A binder for this site has to cover aromatic and aliphatic side chains while accommodating the acidic groups right beside them, which are costly to take out of water without a polar partner. The site spans helices and loops of a CdiI immunity protein domain-containing protein from Bradyrhizobium, and the binder is a nanobody. All structures and outcomes here are computational predictions, and none comes from an assay.

Target sequence: MTEPVRPIIHEVEAAARALFKAGQFRHWWPEFTKTYDELASTDPIGKSEFDGIVEQVLIAASEARSNRKV

Starting nanobody: EVQLVESGGGVVQPGGSLRLSCAASGFTSSLGAMYWYRQAAGIERELIASIFSSGRKKYVDSVKGRFTISRDNSENTMYLQMNSLRAEDTGLYYCARGELFGRLKRRPSSDDYLYWGQGTLVTVSS

Computed backbone of the complex, before any changes:
């Protein structure tokens, strides 16, 4: 059984910060939270939810890199 | 149409075990987090367990080491294994799930981003 490479926490947080900034700029959601970094204290469940989505995206990218089939 | 259906509640003695199930259908994405809440009589609903799309889990302190949340391979069914049950665990147990980015879209002090099941009753008594 082969597991995809799981990203480390710093990779997840860097990608999450970028996605949050992009989503905030594009008004994908109301501006109740100003920055990704404040989620840890203001909405830790929300941070975990958001990071989980980002982690799955990174795993998919890792799988694509490992599987070079056309 | 979105639907959540809980099952597995019942009457058990202290120290007993139960396994709750929550079947989800109609959601647009498998990336949503899923939650277990419970509500004792006269008390507001309490979030007790979370499972995120990453597979990471969180628990309230009062259930750590006794309850285990899990999710099947299709991510359409969530479970709560409850061991070492106590009288204070008695209550109505709800599963809940949001749509993608739903929590970021919620108004402050609101759970309007969550869909809820009808609840399953757990009674722990001699």
């Amino acid at each position: 059984m082969t597991e995809p490479v799981r990203p480390i926490i710093h990779e997840v947080e860097a990608a999450a910060r970028a996605l949050f900034k992009a989503g905030q700029f594009r008004h994908w959601w109301p501006e109740f939270t100003k920055t990704y970094d404040e989620l840890a204290s203001t909405d830790p469940i929300g941070k975990s939810e958001f990071d989980g989505i980002v982690e799955q995206v990174l795993i998919a990218a890792s799988e694509a890199r490992s599987n070079r089939k056309v | 149409e979105v639907q959540l259906v809980e099952s597995g509640g019942g009457v058990v003695q202290p120290g007993g075990s139960l396994r709750l199930s929550c079947a989800a259908s109609g959601f647009t994405s498998s990336l949503g987090a899923m939650y277990w809440y419970r509500q004792a009589a006269g008390i507001e609903r309490e979030l007790i367990a979370s499972i995120f799309s990453s597979g990471r889990k969180k628990y309230v302190d009062s259930v750590k080491g006794r309850f285990t949340i899990s999710r099947d391979n299709s991510e359409n069914t969530m479970y709560l294994q409850m061991n070492s049950l106590r009288a204070e665990d008695t209550g109505l147990y709800y599963c809940a799930r949001g749509e993608l980015f739903g929590r970021l879209k919620r108004r402050p002090s609101s759970d309007d981003y969550l869909y809820w099941g009808q609840g399953t009753l757990v009674t722990v008594s001699s």

Residues are numbered sequentially along each chain, not by an antibody scheme. At the start, the binder's CDR1 and CDR2 loops lie mainly along the target helix bearing Glu49, Ile53 and Glu55, while CDR3 also reaches the target's Phe20, Trp29 and Phe32. Each mutant is built from and compared with the running best, initially this starting design.

## Mutant 1

F52T+S53D+R106Y is predicted to bind worse. In CDR2, Phe52 rests against target Ile45, Ser48 and Glu49, and Ser53 hydrogen-bonds to the target backbone; CDR3's Arg106 only grazes target Phe32. The mutant cannot be placed reliably. A smaller side chain at 52 or a carboxylate facing an acidic helix could each be responsible.

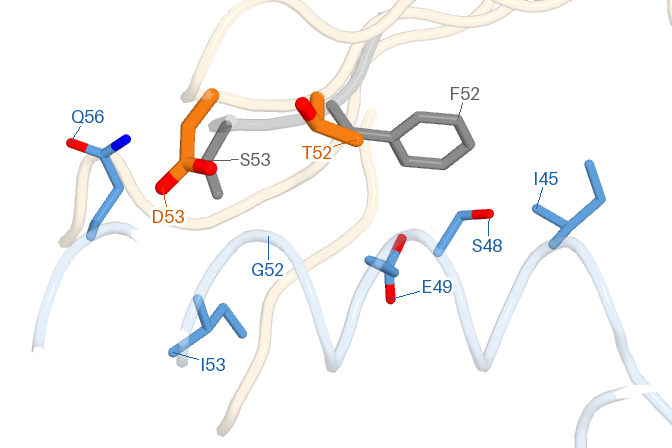
F52T+S53D laid onto the earlier pose, with old side chains gray, new ones orange and target residues, including Ile45, Glu49 and Gln56, blue. Throughout, dashed lines are the polar contacts of just the one model drawn; the text follows the consensus of the predictions, so the two can differ.

## Mutant 2

The calculation disfavors F52N+R107E+P108Y and gives it no dependable pose. The binder again loses its Phe52 ring, this time along with Arg107 and Pro108, the CDR3 residues lying against target Phe32. Their separate contributions cannot be told apart.

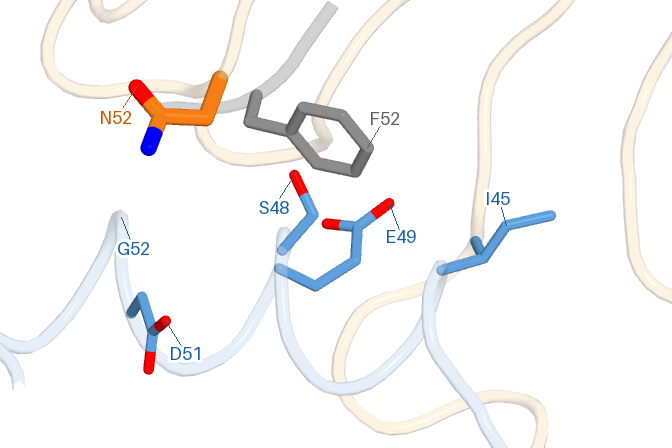
F52N beside target Ile45, Ser48 and Glu49.

## Mutant 3

Y35G is predicted to be harmless, but brings no gain and is not kept. CDR1's Tyr35 contacts target Ile45 and hydrogen-bonds to Glu49, whereas glycine hardly reaches Ile45. The pose shifts, and new contacts, including binder Leu47 with target Pro44, may offset the losses.

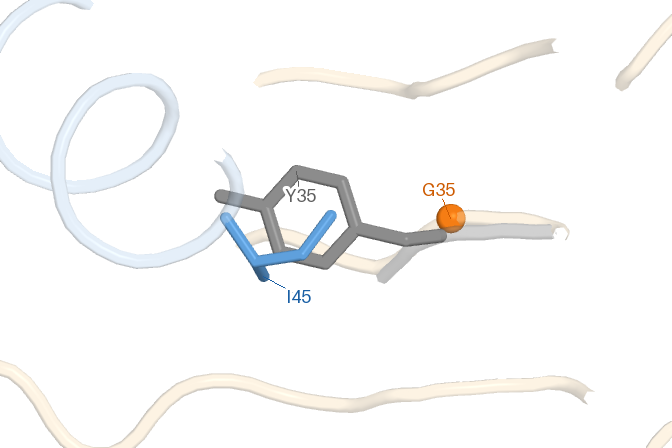
Y35G near target Ile45, with the old binder laid onto the new pose.

## Mutant 4

The predicted effect of L100K is negative. Leu100 in CDR3 meets target Ile53, pairing two branched hydrocarbons. The mutant's placement is uncertain, but lysine probably pays a price for bringing its charge out of water onto a nonpolar surface.

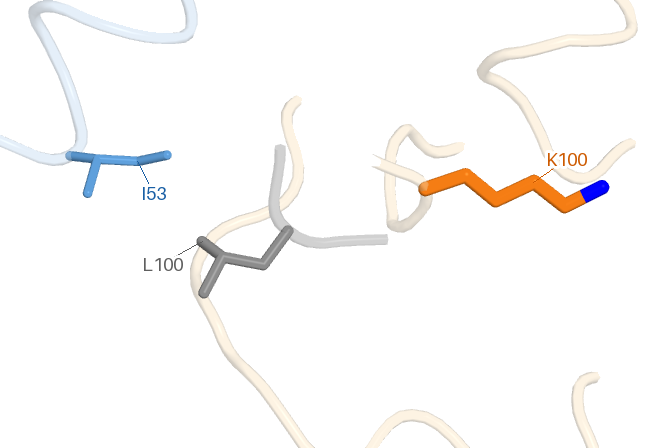
L100K laid onto the earlier pose beside target Ile53.

## Mutant 5

R103F+R106P+R107D is predicted to be harmful. CDR3's Arg103 lies along target Ile45, Gly46 and Glu49 and forms a salt bridge with Asp43, which phenylalanine cannot do. The other two arginines sit by target Phe32. No trustworthy pose emerges, though stripping positive charge near an acidic surface is a plausible cost.

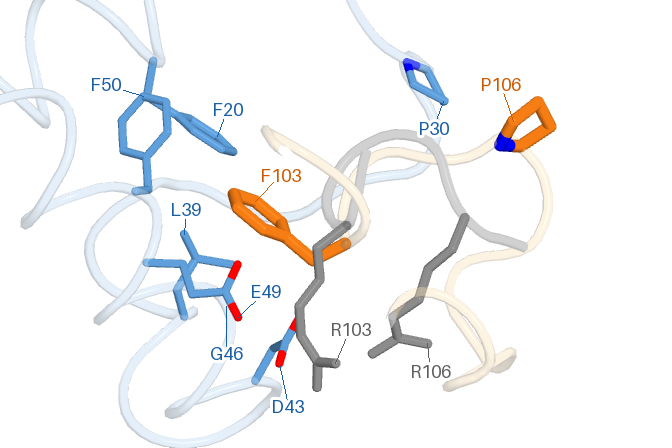
R103F+R106P with target residues including Pro30, Asp43 and Glu49.

## Mutant 6

R56Y+L100D+R106Q is disfavored by the calculation. It removes CDR2's Arg56, the salt-bridge partner of target Glu55, and puts an acid where binder Leu100 meets target Ile53. Either could matter more than the marginal contact at binder position 106, but the new geometry is unresolved.

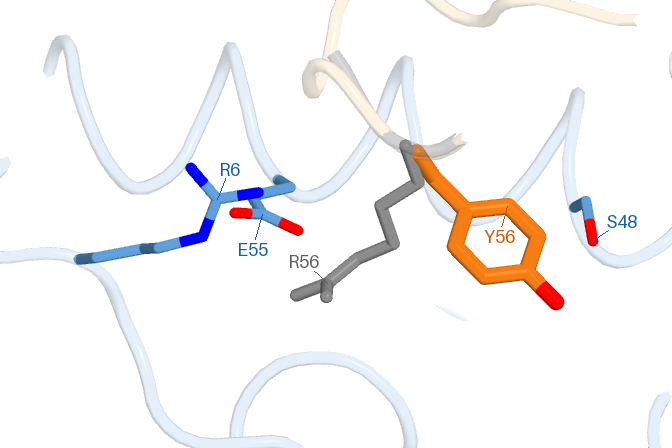
R56Y laid onto the earlier pose near target Arg6, Ser48 and Glu55.

## Mutant 7

R107V leaves predicted binding about the same and is not carried forward. The CDR3 arginine leans on target Phe32, while valine finds no lasting partner. That particular contact therefore seems dispensable.

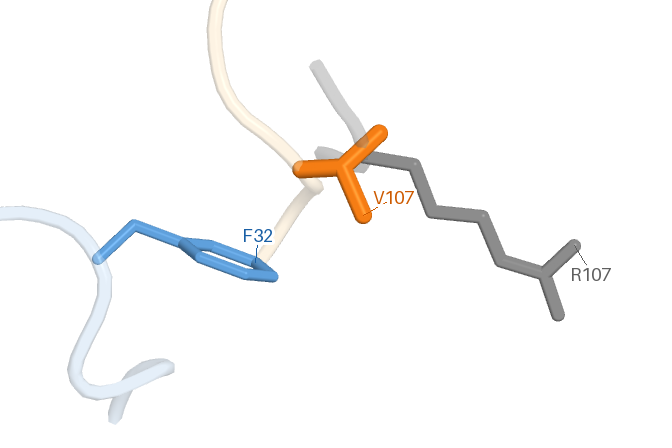
R107V near target Phe32.

## Mutant 8

Predicted binding is worse for S53N+L100V+F101Y, which has no well-defined pose. The edits alter the binder's hydrogen-bonding Ser53, shorten Leu100, and add a hydroxyl to Phe101, which sits among target Trp29, Phe50 and Ile53. Any of these might disturb a close fit.

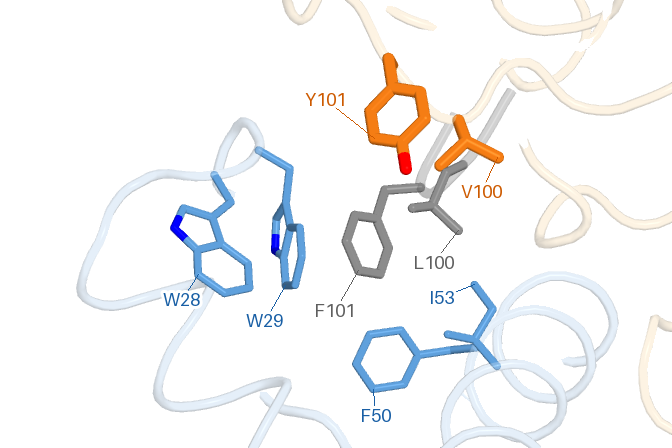
L100V+F101Y laid onto the earlier pose by target Trp28, Trp29, Phe50 and Ile53.

## Mutant 9

F101V alone is predicted to be harmful. Valine is still hydrophobic, but probably too short to span target Trp29, Phe50 and Ile53 as the CDR3 ring does. Size and shape appear to matter here, although the mutant cannot be positioned with confidence.

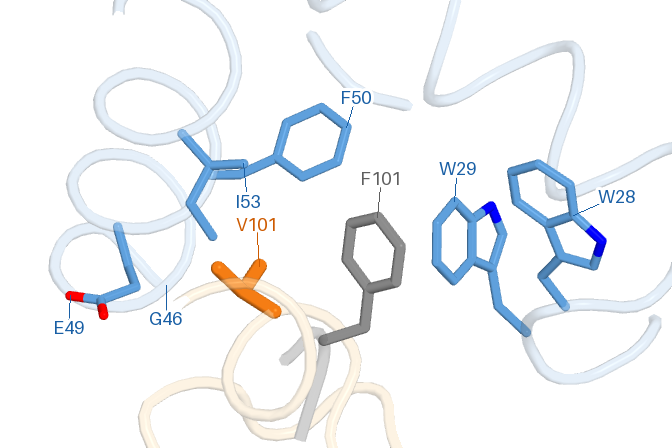
F101V among target residues including Trp29, Phe50 and Ile53.

## Mutant 10

G55Y+R106M+S109G is predicted to bind better and becomes the running best. CDR2's Gly55 has no stable contact, whereas Tyr55 lies against target Arg6, Glu55 and Ile59 and hydrogen-bonds to Arg6 through its backbone. Nearby, binder Ser53 trades hydrogen bonds to the target backbone for one to Glu55. In CDR3, Met106 only brushes the target, and position 109 stays out of contact. The added aromatic surface is the likeliest explanation, but no mutant isolates it.

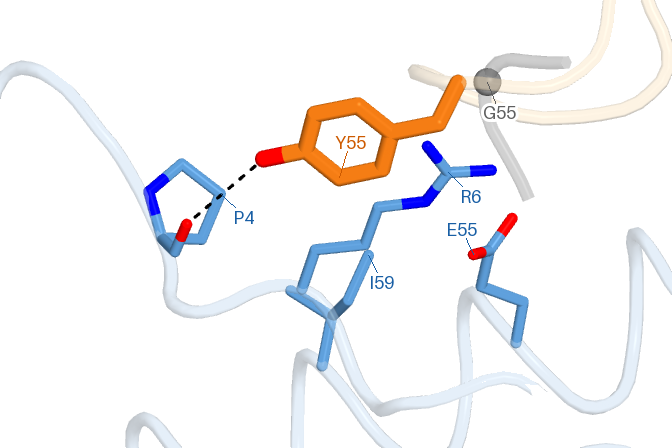
G55Y with target Pro4, Arg6, Glu55 and Ile59, the old binder laid onto the new pose.

## Mutant 11

The predicted effect of Y113S is neutral, so the running best stands. CDR3's Tyr113 touches and hydrogen-bonds to target Glu49, and serine does neither. Binder Tyr35 also bonds to that glutamate, which may make one partner expendable.

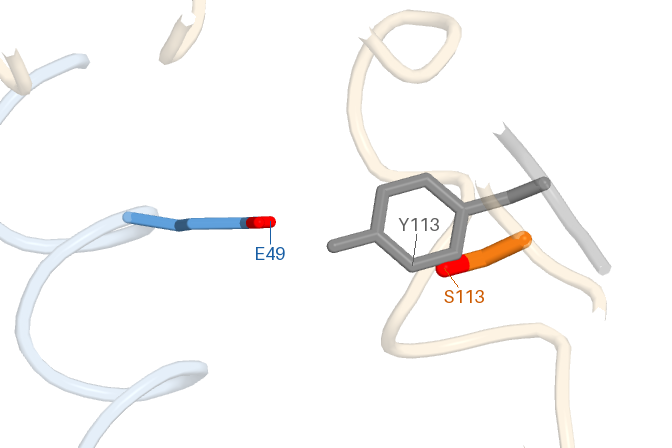
Y113S near target Glu49.

## Mutant 12

R56F+F101N+R103H is predicted to bind far worse, and no reliable complex is modelled. The binder gives up the arginines that pair with target Glu55 and Asp43, and its Phe101 ring becomes a small polar amide. Losing charge pairing and hydrophobic burial together could explain the large drop.

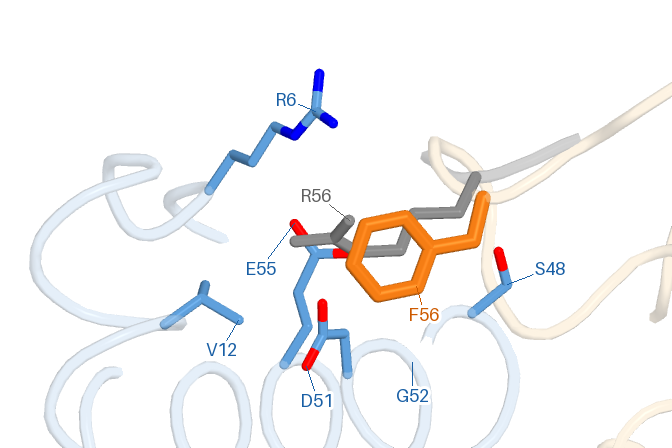
R56F laid onto the earlier pose near target Arg6, Asp51 and Glu55.

## Mutant 13

The calculation disfavors A33K+Y35D+R107I. In CDR1, Lys33 contacts target Glu49 as alanine does, gaining no salt bridge, while Asp35 loses the tyrosine's hydrogen bond. Binder position 107 still skims target Phe32. Since glycine is tolerated at 35, repulsion between aspartate and the target's Glu49 is a likelier cause than the missing bond, though the edits are confounded.

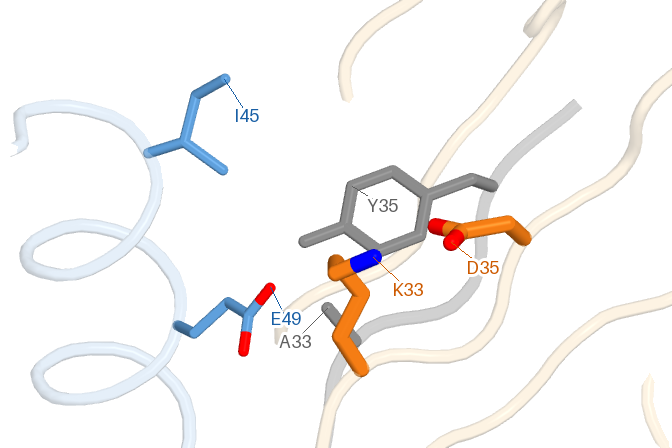
A33K+Y35D beside target Ile45 and Glu49.

## Mutant 14

M106R is favored by the calculation, so the restored CDR3 arginine joins the running best. Both side chains make only glancing contact with target Phe32, which does not explain the gain. Elsewhere, binder Gly32 gains a backbone hydrogen bond to target Gln56 while some packing is lost. Positive charge may suit the acidic site.

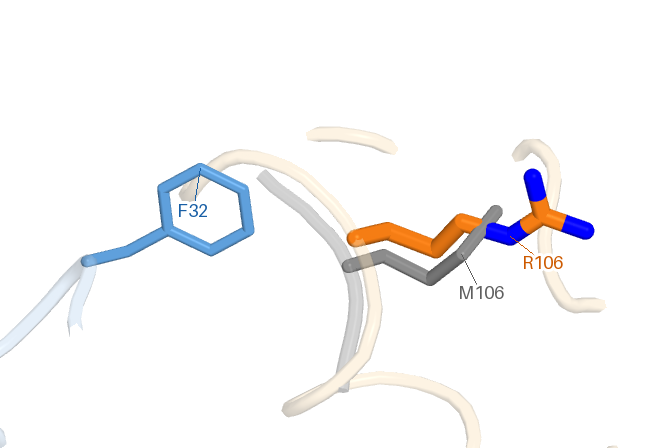
M106R near target Phe32.

## Mutant 15

For S30Q+L31Q+R103H, the predicted effect is strongly negative. In CDR1, position 30 loses a faint contact with target Gln56, while Gln31 still rests on it. Binder His103 reaches only target Gly46, giving up arginine's packing along Ile45 and Glu49 and its salt bridge to Asp43. Histidine, shorter and mostly uncharged, is the main suspect, although it is not tested alone.

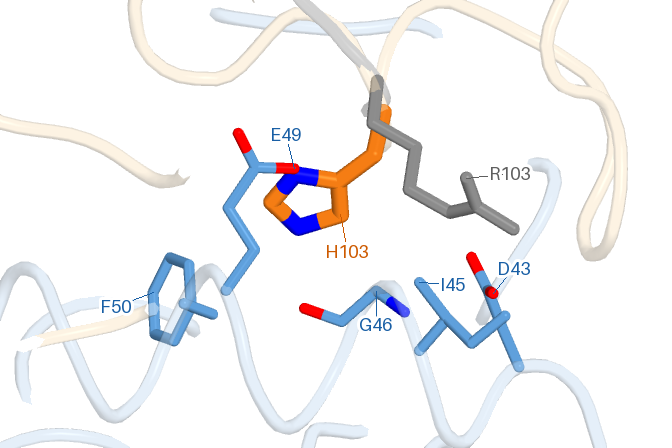
R103H with target residues including Asp43, Gly46 and Glu49.

## Mutant 16

R107Y is predicted to bind worse. Tyrosine loses this CDR3 position's contact with target Phe32, but so does the harmless valine, so that cannot be the whole reason. Indirect losses may contribute, including the hydrogen bond from binder Gly32 to target Gln56.

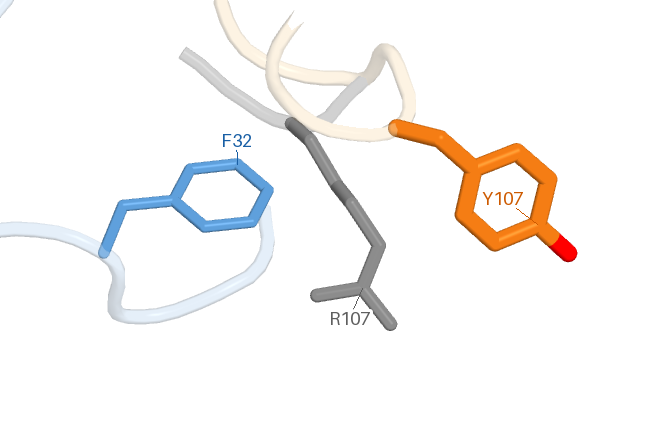
R107Y near target Phe32.

## Mutant 17

R107P is predicted to be helpful and enters the running best. Proline keeps the contact with target Phe32, and binder Lys105 now settles against target Trp29. Because proline restricts the backbone, placing it beside Pro108 may hold CDR3 in a suitable shape.

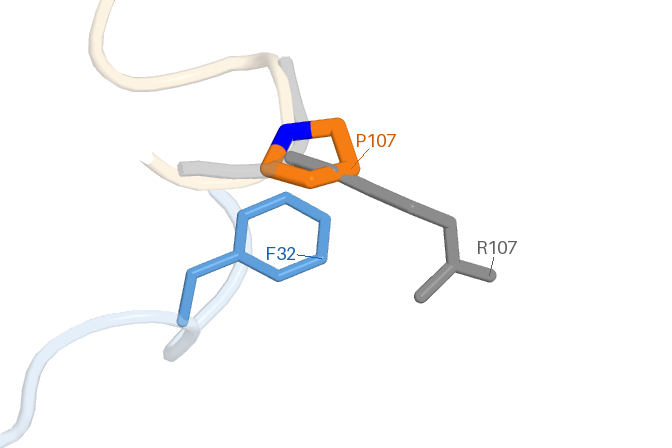
R107P near target Phe32.

## Mutant 18

S54T+L100F+P108E is disfavored by the calculation. Binder Thr54 gains hydrogen bonds to target Gln56 as Gly32 loses its own, and Phe100 meets target Ile53 as leucine does. Binder Glu108 abandons proline's contact with target Phe32. A looser, more acidic CDR3 could be the cost, but the other edits may share it.

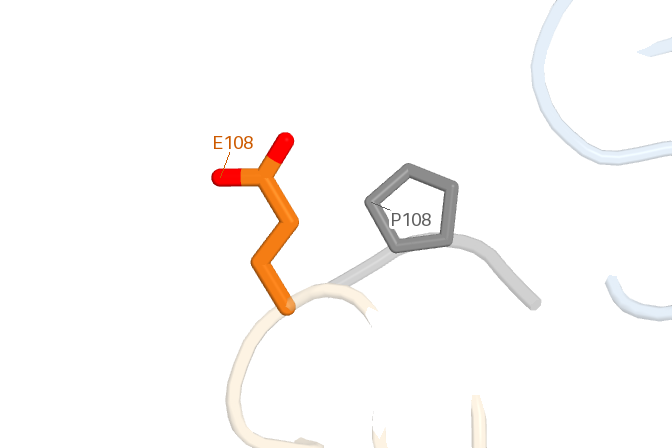
P108E, with the old binder laid onto the new pose and no target residue close enough to draw.

## Mutant 19

F52Y makes essentially no predicted difference and is not kept. Either ring lies against target Ser48 and Glu49, suggesting that this CDR2 position has room for a hydroxyl but gains nothing from it.

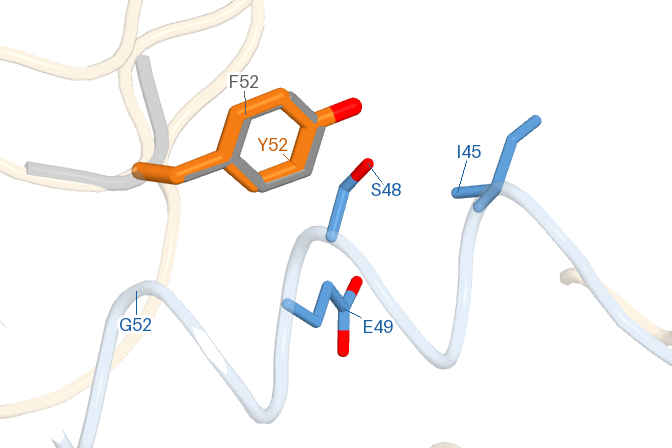
F52Y beside target Ile45, Ser48, Glu49 and Gly52.

## The final design

The overall best is mutant 17, which differs from the start by G55Y+R107P+S109G. It is predicted to bind far better than the start, with moderate confidence in the modelled interface.

Final sequence: EVQLVESGGGVVQPGGSLRLSCAASGFTSSLGAMYWYRQAAGIERELIASIFSSYRKKYVDSVKGRFTISRDNSENTMYLQMNSLRAEDTGLYYCARGELFGRLKRPPGSDDYLYWGQGTLVTVSS

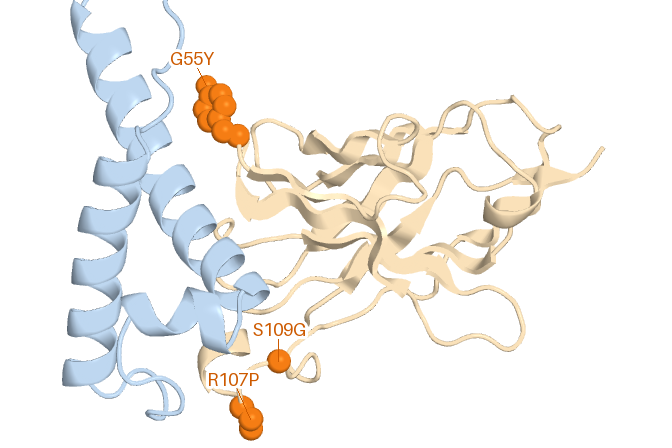
The final complex, with the target pale blue, the binder pale orange and side chains that differ from the start as orange spheres.

## What this target wants

The predictions favor a hydrophobic CDR3 center, with Leu100 on target Ile53 and Phe101 against the target's tryptophans and Phe50. Single edits support both choices. Binder Leu104 covers the same aromatic patch but is never varied.

Around that center, they favor long, positive side chains: binder Arg103 for target Asp43, and Arg56 for target Glu55. They also favor CDR2 rings, with phenylalanine or tyrosine at 52 and tyrosine at 55 reaching target Arg6 and Ile59. These preferences rest largely on combined edits. At the CDR3 rim, single edits favor arginine over methionine at 106, and proline at 107. The binder's Tyr35 and Tyr113 each appear individually replaceable.

The calculations argue most directly against lysine at binder position 100, a small side chain at 101 and tyrosine at 107. More tentatively, they argue against removing the salt-bridging arginines or adding acidic groups opposite this already acidic surface.